# Designing a nanobody against GDP-mannose pyrophosphatase

The nanobody covers an exposed strand of bacterial GDP-mannose pyrophosphatase, along with parts of a neighboring strand, a loop and nearby helices. This surface mixes charged and nonpolar side chains with accessible backbone.

Target: MSDPLAETMLSTETVFNGRLLHVNRDTVRLPNGHETGREYIVHPGAVLVIPVLDDGRLVFERQFRYPLGKSFIELPAGKIDPKEDPLVTGQRELLEETGYTAREWQAVTQLHPCIGYSNEVIHVYLARGLQAGDHRRDEDETLEVFTLSLEEAMQKVMKGEITDAKTVIALFWADKLLQA

Starting nanobody: QVQLQESGGGLVQAGGSLRLSCAASGRTLFLQIMGWFRKAPGKEREFVAAILLSDGSIYYADSVKGRFAFSRDNAKNTVYLQMNSLKPEDTAVYYCVADLWIRPGIDDPSNYSYWGQGTQVTVSS

Backbone model:
């Protein structure tokens, strides 16, 4: 039996197809038979990496986020390329953004950052055995790479200095996993 | 603490088949890889097959590709190795292996922290 709350797509149209945002508007039928509109962003998915150095410190980035007009502290993350496995995405993005490769990887969780208007899924990985690698940052990326202990990072979360949702969620997972 | 329990070994005629099973128990939530190695008398441990649990990718040693089939039962934390067209050179103790991390060198036994006690497979001519 299908989900009794499921809505049935009757029609779909692309209402914006930009460089970053791909927006659809569907007409759907609700379980009670009513028809209504649903607008949403189509997203390829992303990977977030929790990179742990041998001394236990985590690798972070500071990156300017234009829509909010300020810089944010984030764990490394990036979009999945067409037909790319999420683990491969994590390895590629870690190298491109921070210059590190990692010897060992653990899939931690998946999270949905914006279920009300996007189908985005973020795959979260823990990575250890970091080594400095040869890296080439994309020419359009400018970011600072730095490290914090888990304790320092959690204090920044509690003080509101780290507010990026995917980073906050991942840090709470790291707090559970690395203290065990 | 992950414990691995193999079963299904035995004696079989050349050309025959066996199915090995390996059940994982303990702290299995974040297992990333499970696989099989084998050791024949006078030889070093040899990679047979492995599966990445996160995406289901399966890898085989060239010597068994096309003859062995790896599968899993997620509900039971159990993996299976169906061994067909067995040859005398497949005779070995087969070890189930697992790890909480994915590392380069899937065929390197040092990359696996957890080992079963082994099950004997003997193929007679």
């Amino acid at each position: 039996m299908s989900d009794p709350l499921a809505e049935t797509m009757l029609s779909t149209e692309t209402v914006f197809n930009g460089r970053l945002l791909h927006v659809n508007r569907d007409t759907v039928r609700l379980p009670n038979g009513h028809e209504t509109g649903r607008e949403y962003i189509v997203h390829p998915g992303a990977v977030l990496v929790i990179p742990v150095l041998d001394d236990g410190r985590l690798v972070f980035e500071r990156q300017f986020r234009y829509p909010l007009g300020k810089s944010f502290i984030e764990l490394p993350a990036g979009k999945i390329d067409p037909k790319e496995d999420p683990l491969v995405t994590g390895q590629r993005e870690l190298l491109e953004e921070t210059g590190y490769t990692a010897r060992e990887w653990q899939a931690v969780t998946q999270l949905h950052p914006c279920i009300g208007y996007s189908n985005e899924v973020i795959h979260v990985y823990l990575a250890r055995g970091l080594q400095a690698g040869d890296h080439r940052r994309d020419e359009d990326e400018t970011l600072e790479v730095f490290t914090l202990s888990l304790e320092e990072a959690m204090q920044k979360v509690m003080k509101g200095e780290i507010t990026d949702a995917k980073t906050v969620i991942a840090l709470f997972w790291a707090d559970k996993l690395l203290q065990a | 603490q992950v414990q691995l329990q193999e079963s299904g070994g035995g004696l079989v005629q050349a050309g025959g088949s066996l199915r090995l099973s390996c059940a994982a128990s303990g702290r299995t939530l974040f297992l990333q890889i499970m696989g099989w190695f084998r050791k024949a008398p006078g030889k070093e441990r040899e990679f047979v097959a492995a599966i990445l649990l996160s995406d289901g990718s399966i890898y085989y040693a060239d010597s068994v590709k096309g003859r062995f089939a790896f599968s899993r039962d997620n509900a039971k934390n159990t993996v299976y190795l169906q061994m067909n067209s067995l040859k005398p050179e497949d005779t070995a103790v087969y070890y189930c292996v697992a790890d909480l991390w994915i590392r380069p060198g899937i065929d390197d036994p040092s990359n696996y922290s957890y080992w079963g006690q082994g099950t004997q497979v003997t193929v007679s001519s």

All structures and binding outcomes here come from computation, not experiment. Numbering runs sequentially along each chain, not by an antibody scheme. Every substitution is in the binder, and each mutant is compared with the parent, the best design so far.

## 1. L100Y/W101D

In CDR3, L100 hydrogen-bonds through its backbone to target Q106, and W101 lies against target E104, W105, Q106, L126 and R128. What happens with tyrosine and aspartate there?

Predicted affinity falls sharply, and no reliable pose emerges. Aspartate probably cannot replace the broad tryptophan ring, though this pair cannot separate the two substitutions.

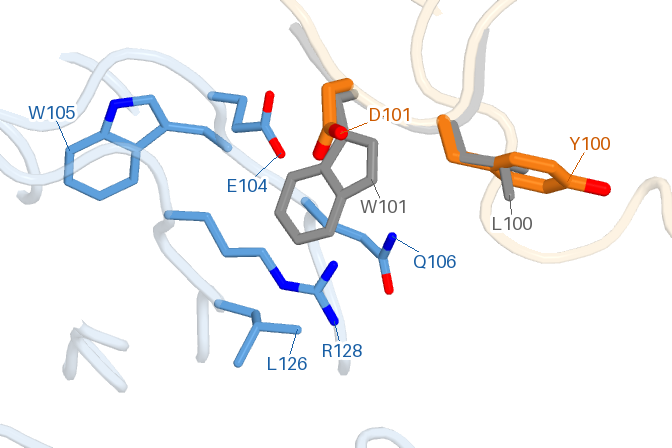
L100Y/W101D overlaid on the parent's pose near target W105 and Q106, with old side chains gray, new ones orange and target residues blue. The close-ups each come from a single predicted structure, whose polar contacts are dashed; a bond that most other predictions lack is treated as absent in the text.

## 2. S57K

S57, in CDR2, has no consistent contact with the target. What does lysine do here?

It is predicted to be advantageous. K57 forms a salt bridge with target D85, presumably because its long, positive side chain spans a gap that serine cannot. This mutant becomes the parent.

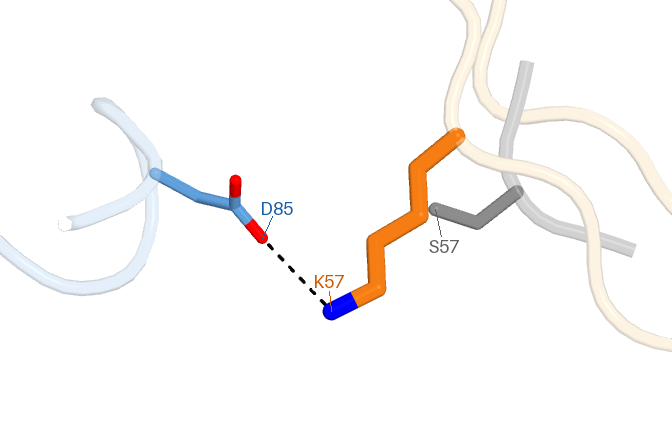
S57K with target D85.

## 3. P104S

Binder P104 only grazes target R103. Does exchanging its rigid ring for serine matter?

The substitution is predicted to be harmless, with no gain. Serine makes the same glancing contact, suggesting that the ring is dispensable. The parent stays.

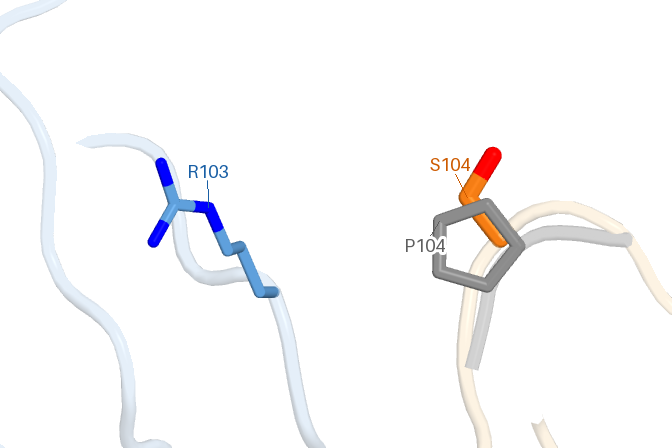
P104S beside target R103.

## 4. I102F

Binder I102 rests on target L87 and shares a backbone hydrogen bond with target W105. How does phenylalanine compare?

The mutant is predicted to bind more weakly and is dropped. Its pose is uncertain, but a bulky ring may fit poorly where the backbones meet.

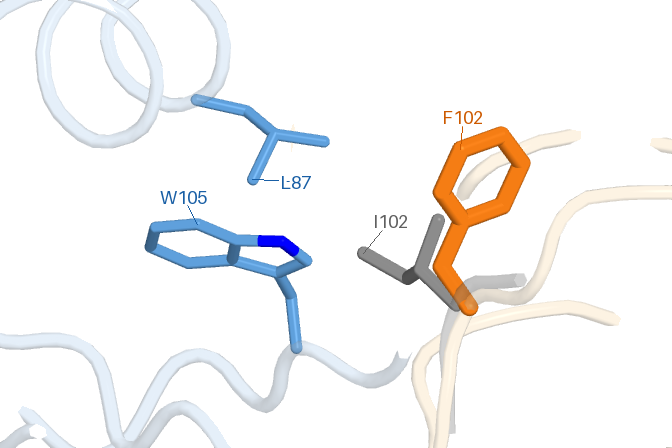
I102F with target L87 and W105.

## 5. L100D/W101F

L100 supplies the backbone bond to target Q106, and W101 reaches from target E104 to R128. What about an acid followed by a smaller aromatic ring?

The pair is predicted to be severely damaging, with no dependable pose. Reduced ring surface, the new charge or both could be responsible.

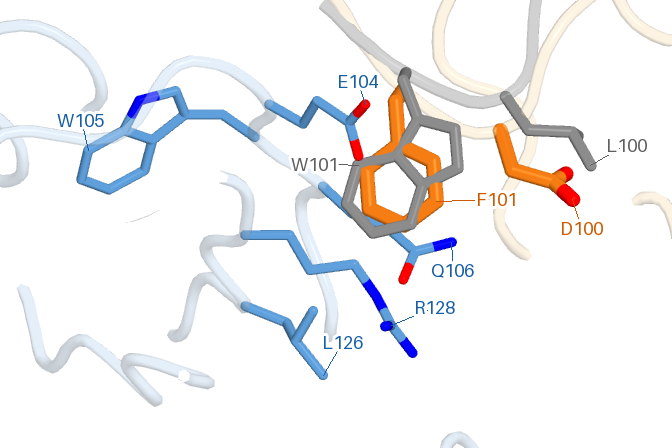
L100D/W101F near target Q106, L126 and R128.

## 6. W101F/I102Y

W101 covers the target strand, while I102 touches target L87 and bonds to the W105 backbone. What if these become phenylalanine and tyrosine?

Predicted affinity drops steeply, and the binder cannot be placed with confidence. Shrinking one side chain while enlarging the next may spoil the fit, but neither is isolated.

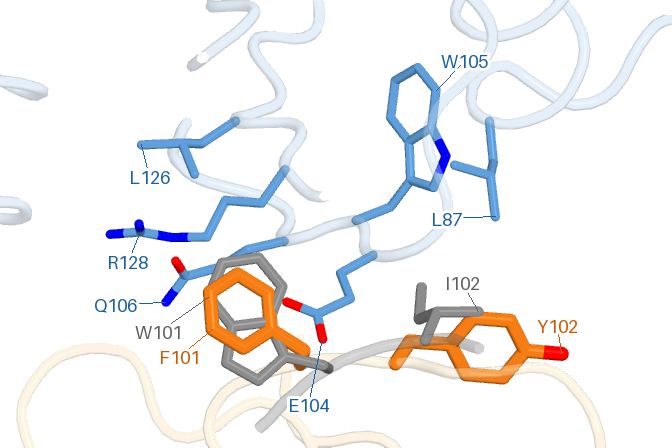
W101F/I102Y near target L87, W105 and R128.

## 7. R103K

The binder's R103 leans on target E104 and forms a salt bridge with it. How does lysine fare?

It is predicted to be tolerated, without improving on the parent. K103 keeps the packing but loses the bridge, so that ion pair may contribute little.

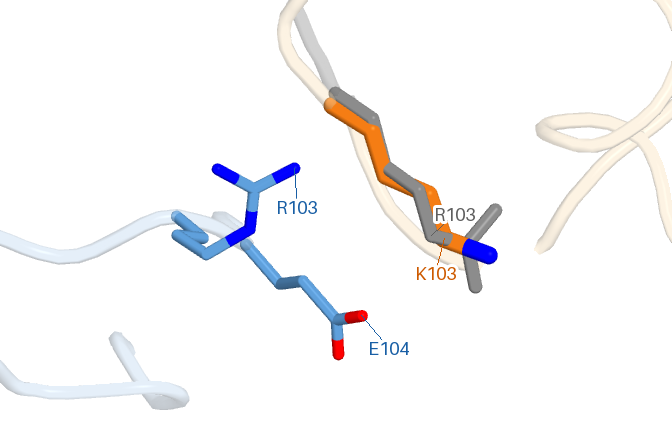
Binder R103K with target R103 and E104.

## 8. F30L/L52R

F30, in CDR1, contacts target Q106, V108, W173 and L177, while L52, in CDR2, makes no lasting contact. What follows from leucine and arginine at these positions?

This mutant is predicted to bind more tightly and becomes the parent. L30 retains only Q106 and L177, while R52 forms a salt bridge to target D85. The bridge is a plausible source of the gain, but neither substitution is tested alone.

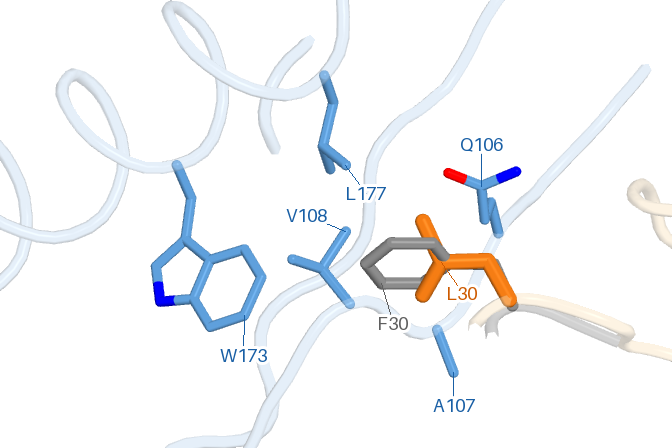
F30L with target Q106, V108, W173 and L177.

## 9. K57E/P104F

In this parent, K57 only brushes target D85, and P104 sits against target R103. What do glutamate and phenylalanine bring?

Together they are predicted to be harmful, so the parent stays. E57 has no stable contact, and F104 scarcely reaches target R103. An acid near D85 may be unfavorable, though weaker packing at 104 could also matter.

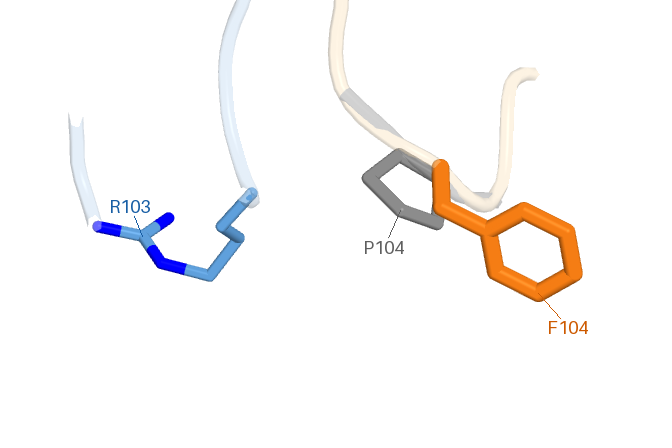
P104F beside target R103.

## 10. L100S/W101S

L100 bonds to target Q106, and W101 spreads over both target strands. What is the effect of serine at each position?

The mutant is predicted to bind far more weakly. The serines merely skim the target's E104–Q106 stretch, and binder L30 loses its packing on target Q106 and L177. Removing so much bulk apparently loosens the interface beyond CDR3.

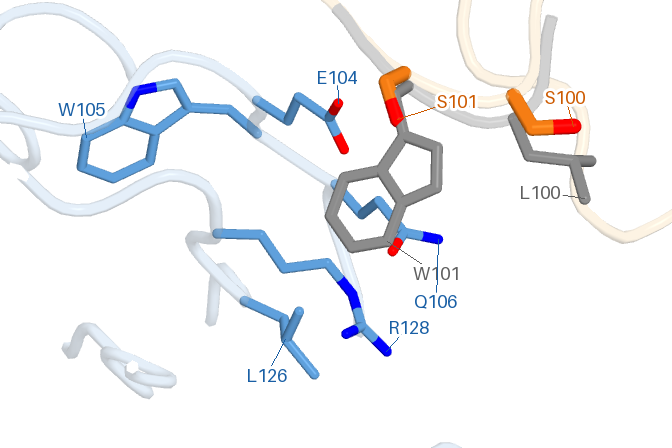
L100S/W101S near target E104, W105 and Q106.

## 11. S54A

S54, in CDR2, lightly touches target A107. Does its hydroxyl matter?

Predicted affinity is essentially unchanged, and the parent is kept. Alanine makes the same faint contact, so the hydroxyl seems unimportant. The like-charged R103 residues of binder and target also move apart, without evident benefit.

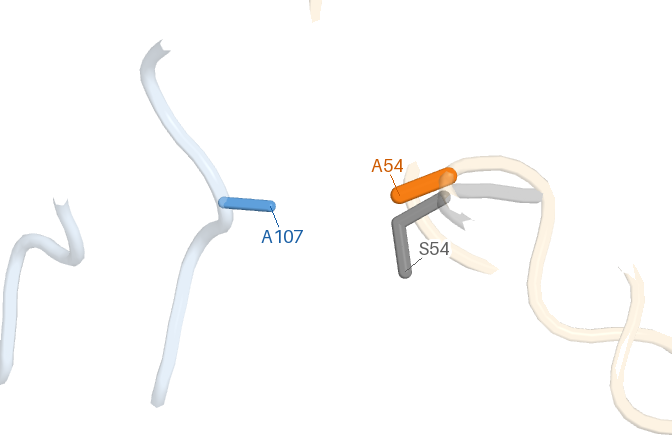
S54A beside target A107.

## 12. W101D

W101 packs against target E104 and R128, among others. What does aspartate do as the only substitution?

It is predicted to be highly damaging, leaving no credible pose. This isolates position 101: a short acid probably loses the ring's extensive packing and may be repelled by target E104.

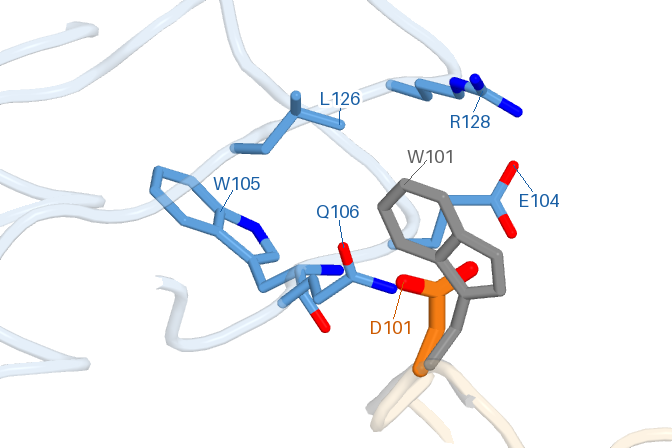
W101D overlaid on the parent's pose, with target E104, W105, Q106, L126 and R128.

## 13. Q32V/R103E

Q32, in CDR1, contacts target Q106 and A107 and hydrogen-bonds to the A107 backbone. Binder R103 pairs with target E104 but also lies near the target's own R103. How do valine and glutamate perform?

Predicted affinity falls a long way, and no convincing pose remains. Valine cannot make glutamine's side-chain hydrogen bond, and glutamate could repel target E104. Either might explain the loss.

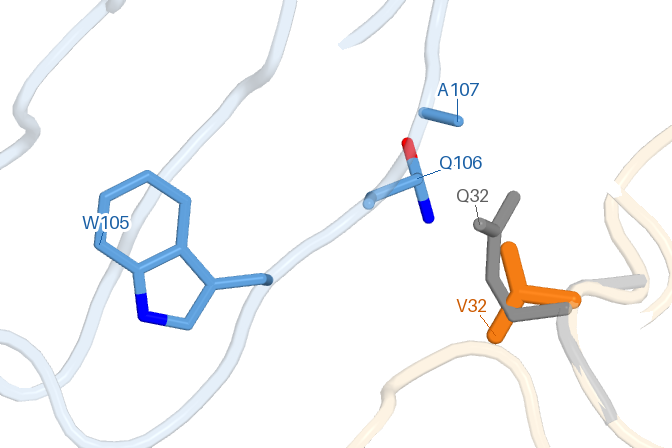
Q32V overlaid on the parent's pose, with target W105, Q106 and A107.

## 14. I102G

In this parent, I102's only steady contact is its backbone bond to target W105. What happens with glycine, which has no side chain?

The substitution is predicted to be very harmful, and the pose becomes unreliable. Glycine can make backbone bonds, but its flexibility may unsettle the loop. Given the phenylalanine result, isoleucine's branched, medium-sized shape seems to suit this spot.

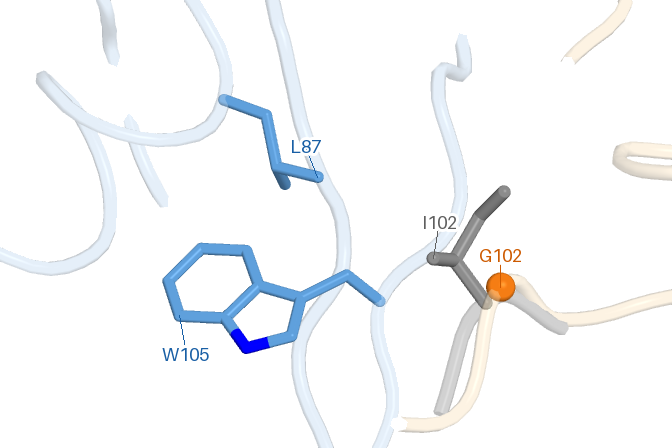
I102G overlaid on the parent's pose, with target L87 and W105.

## 15. L100Y

L100 meets target Q106 through a backbone hydrogen bond. What does tyrosine do on its own?

Predicted affinity rises, making this the new parent. Y100 keeps the bond, and binder L30 now also packs against target V108. The ring gains no target contact itself, so it may act indirectly by positioning the loops. In hindsight, W101D probably caused the first mutant's loss.

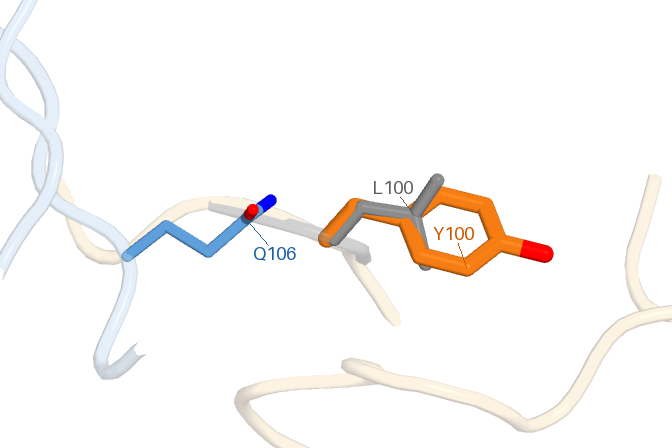
L100Y with target Q106.

## 16. S113D

S113, in CDR3, has no regular contact with the target. Does a negative charge here make a difference?

It is predicted to be tolerated but brings no advantage, and the parent stays. Aspartate also makes no contact, probably lying too far away to matter.

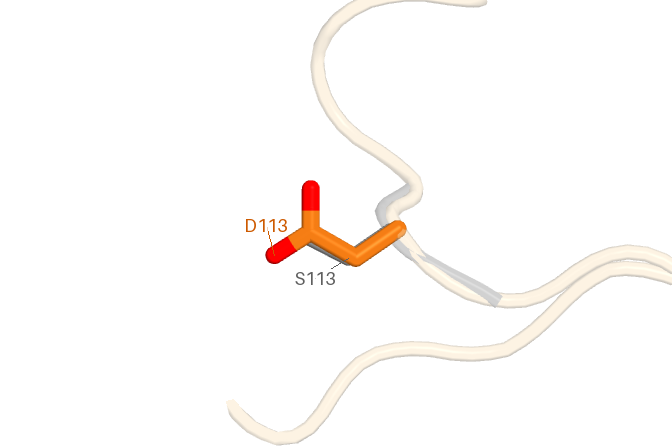
S113D, with no target residue close enough to draw.

## What this target wants

The best design carries F30L/L52R/S57K/L100Y. It is predicted to bind far more tightly than the starting nanobody, with moderate confidence in the modelled interface.

Its sequence: QVQLQESGGGLVQAGGSLRLSCAASGRTLLLQIMGWFRKAPGKEREFVAAIRLSDGKIYYADSVKGRFAFSRDNAKNTVYLQMNSLKPEDTAVYYCVADYWIRPGIDDPSNYSYWGQGTQVTVSS

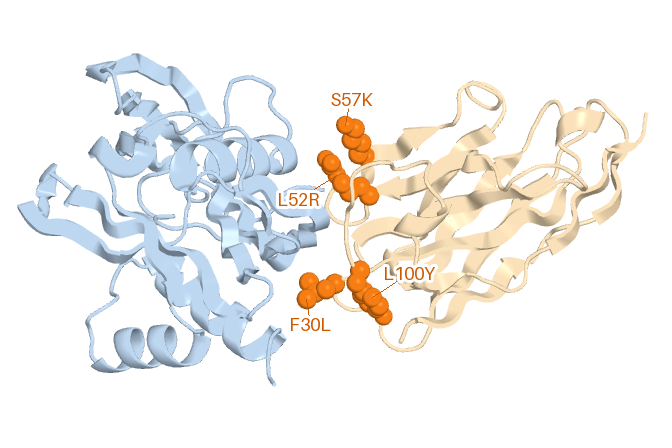
The final complex, with the target pale blue, the binder pale orange and side chains that differ from the start as orange spheres.

The predictions favor a CDR3 seated along the target's E104–Q106 strand. Tryptophan at binder position 101 covers that strand and reaches target L126 and R128, and every mutant lacking it fares far worse. On either side, tyrosine at 100 and isoleucine at 102 make backbone bonds to target Q106 and W105.

Around this core, the predictions favor long, positive side chains at binder positions 52 and 57, facing target D85. In CDR1, leucine at 30 suits the nonpolar patch of target V108 and L177, and glutamine at 32 bonds to the target's A107 backbone. Binder position 103 accepts arginine or lysine, while 54, 104 and 113 tolerate the small side chains tried.

The predictions argue against shrinking W101 or replacing I102 with glycine or an aromatic residue. Acids at binder positions 57 and 103, facing the target's acids, also look risky, though each was tested only alongside another substitution.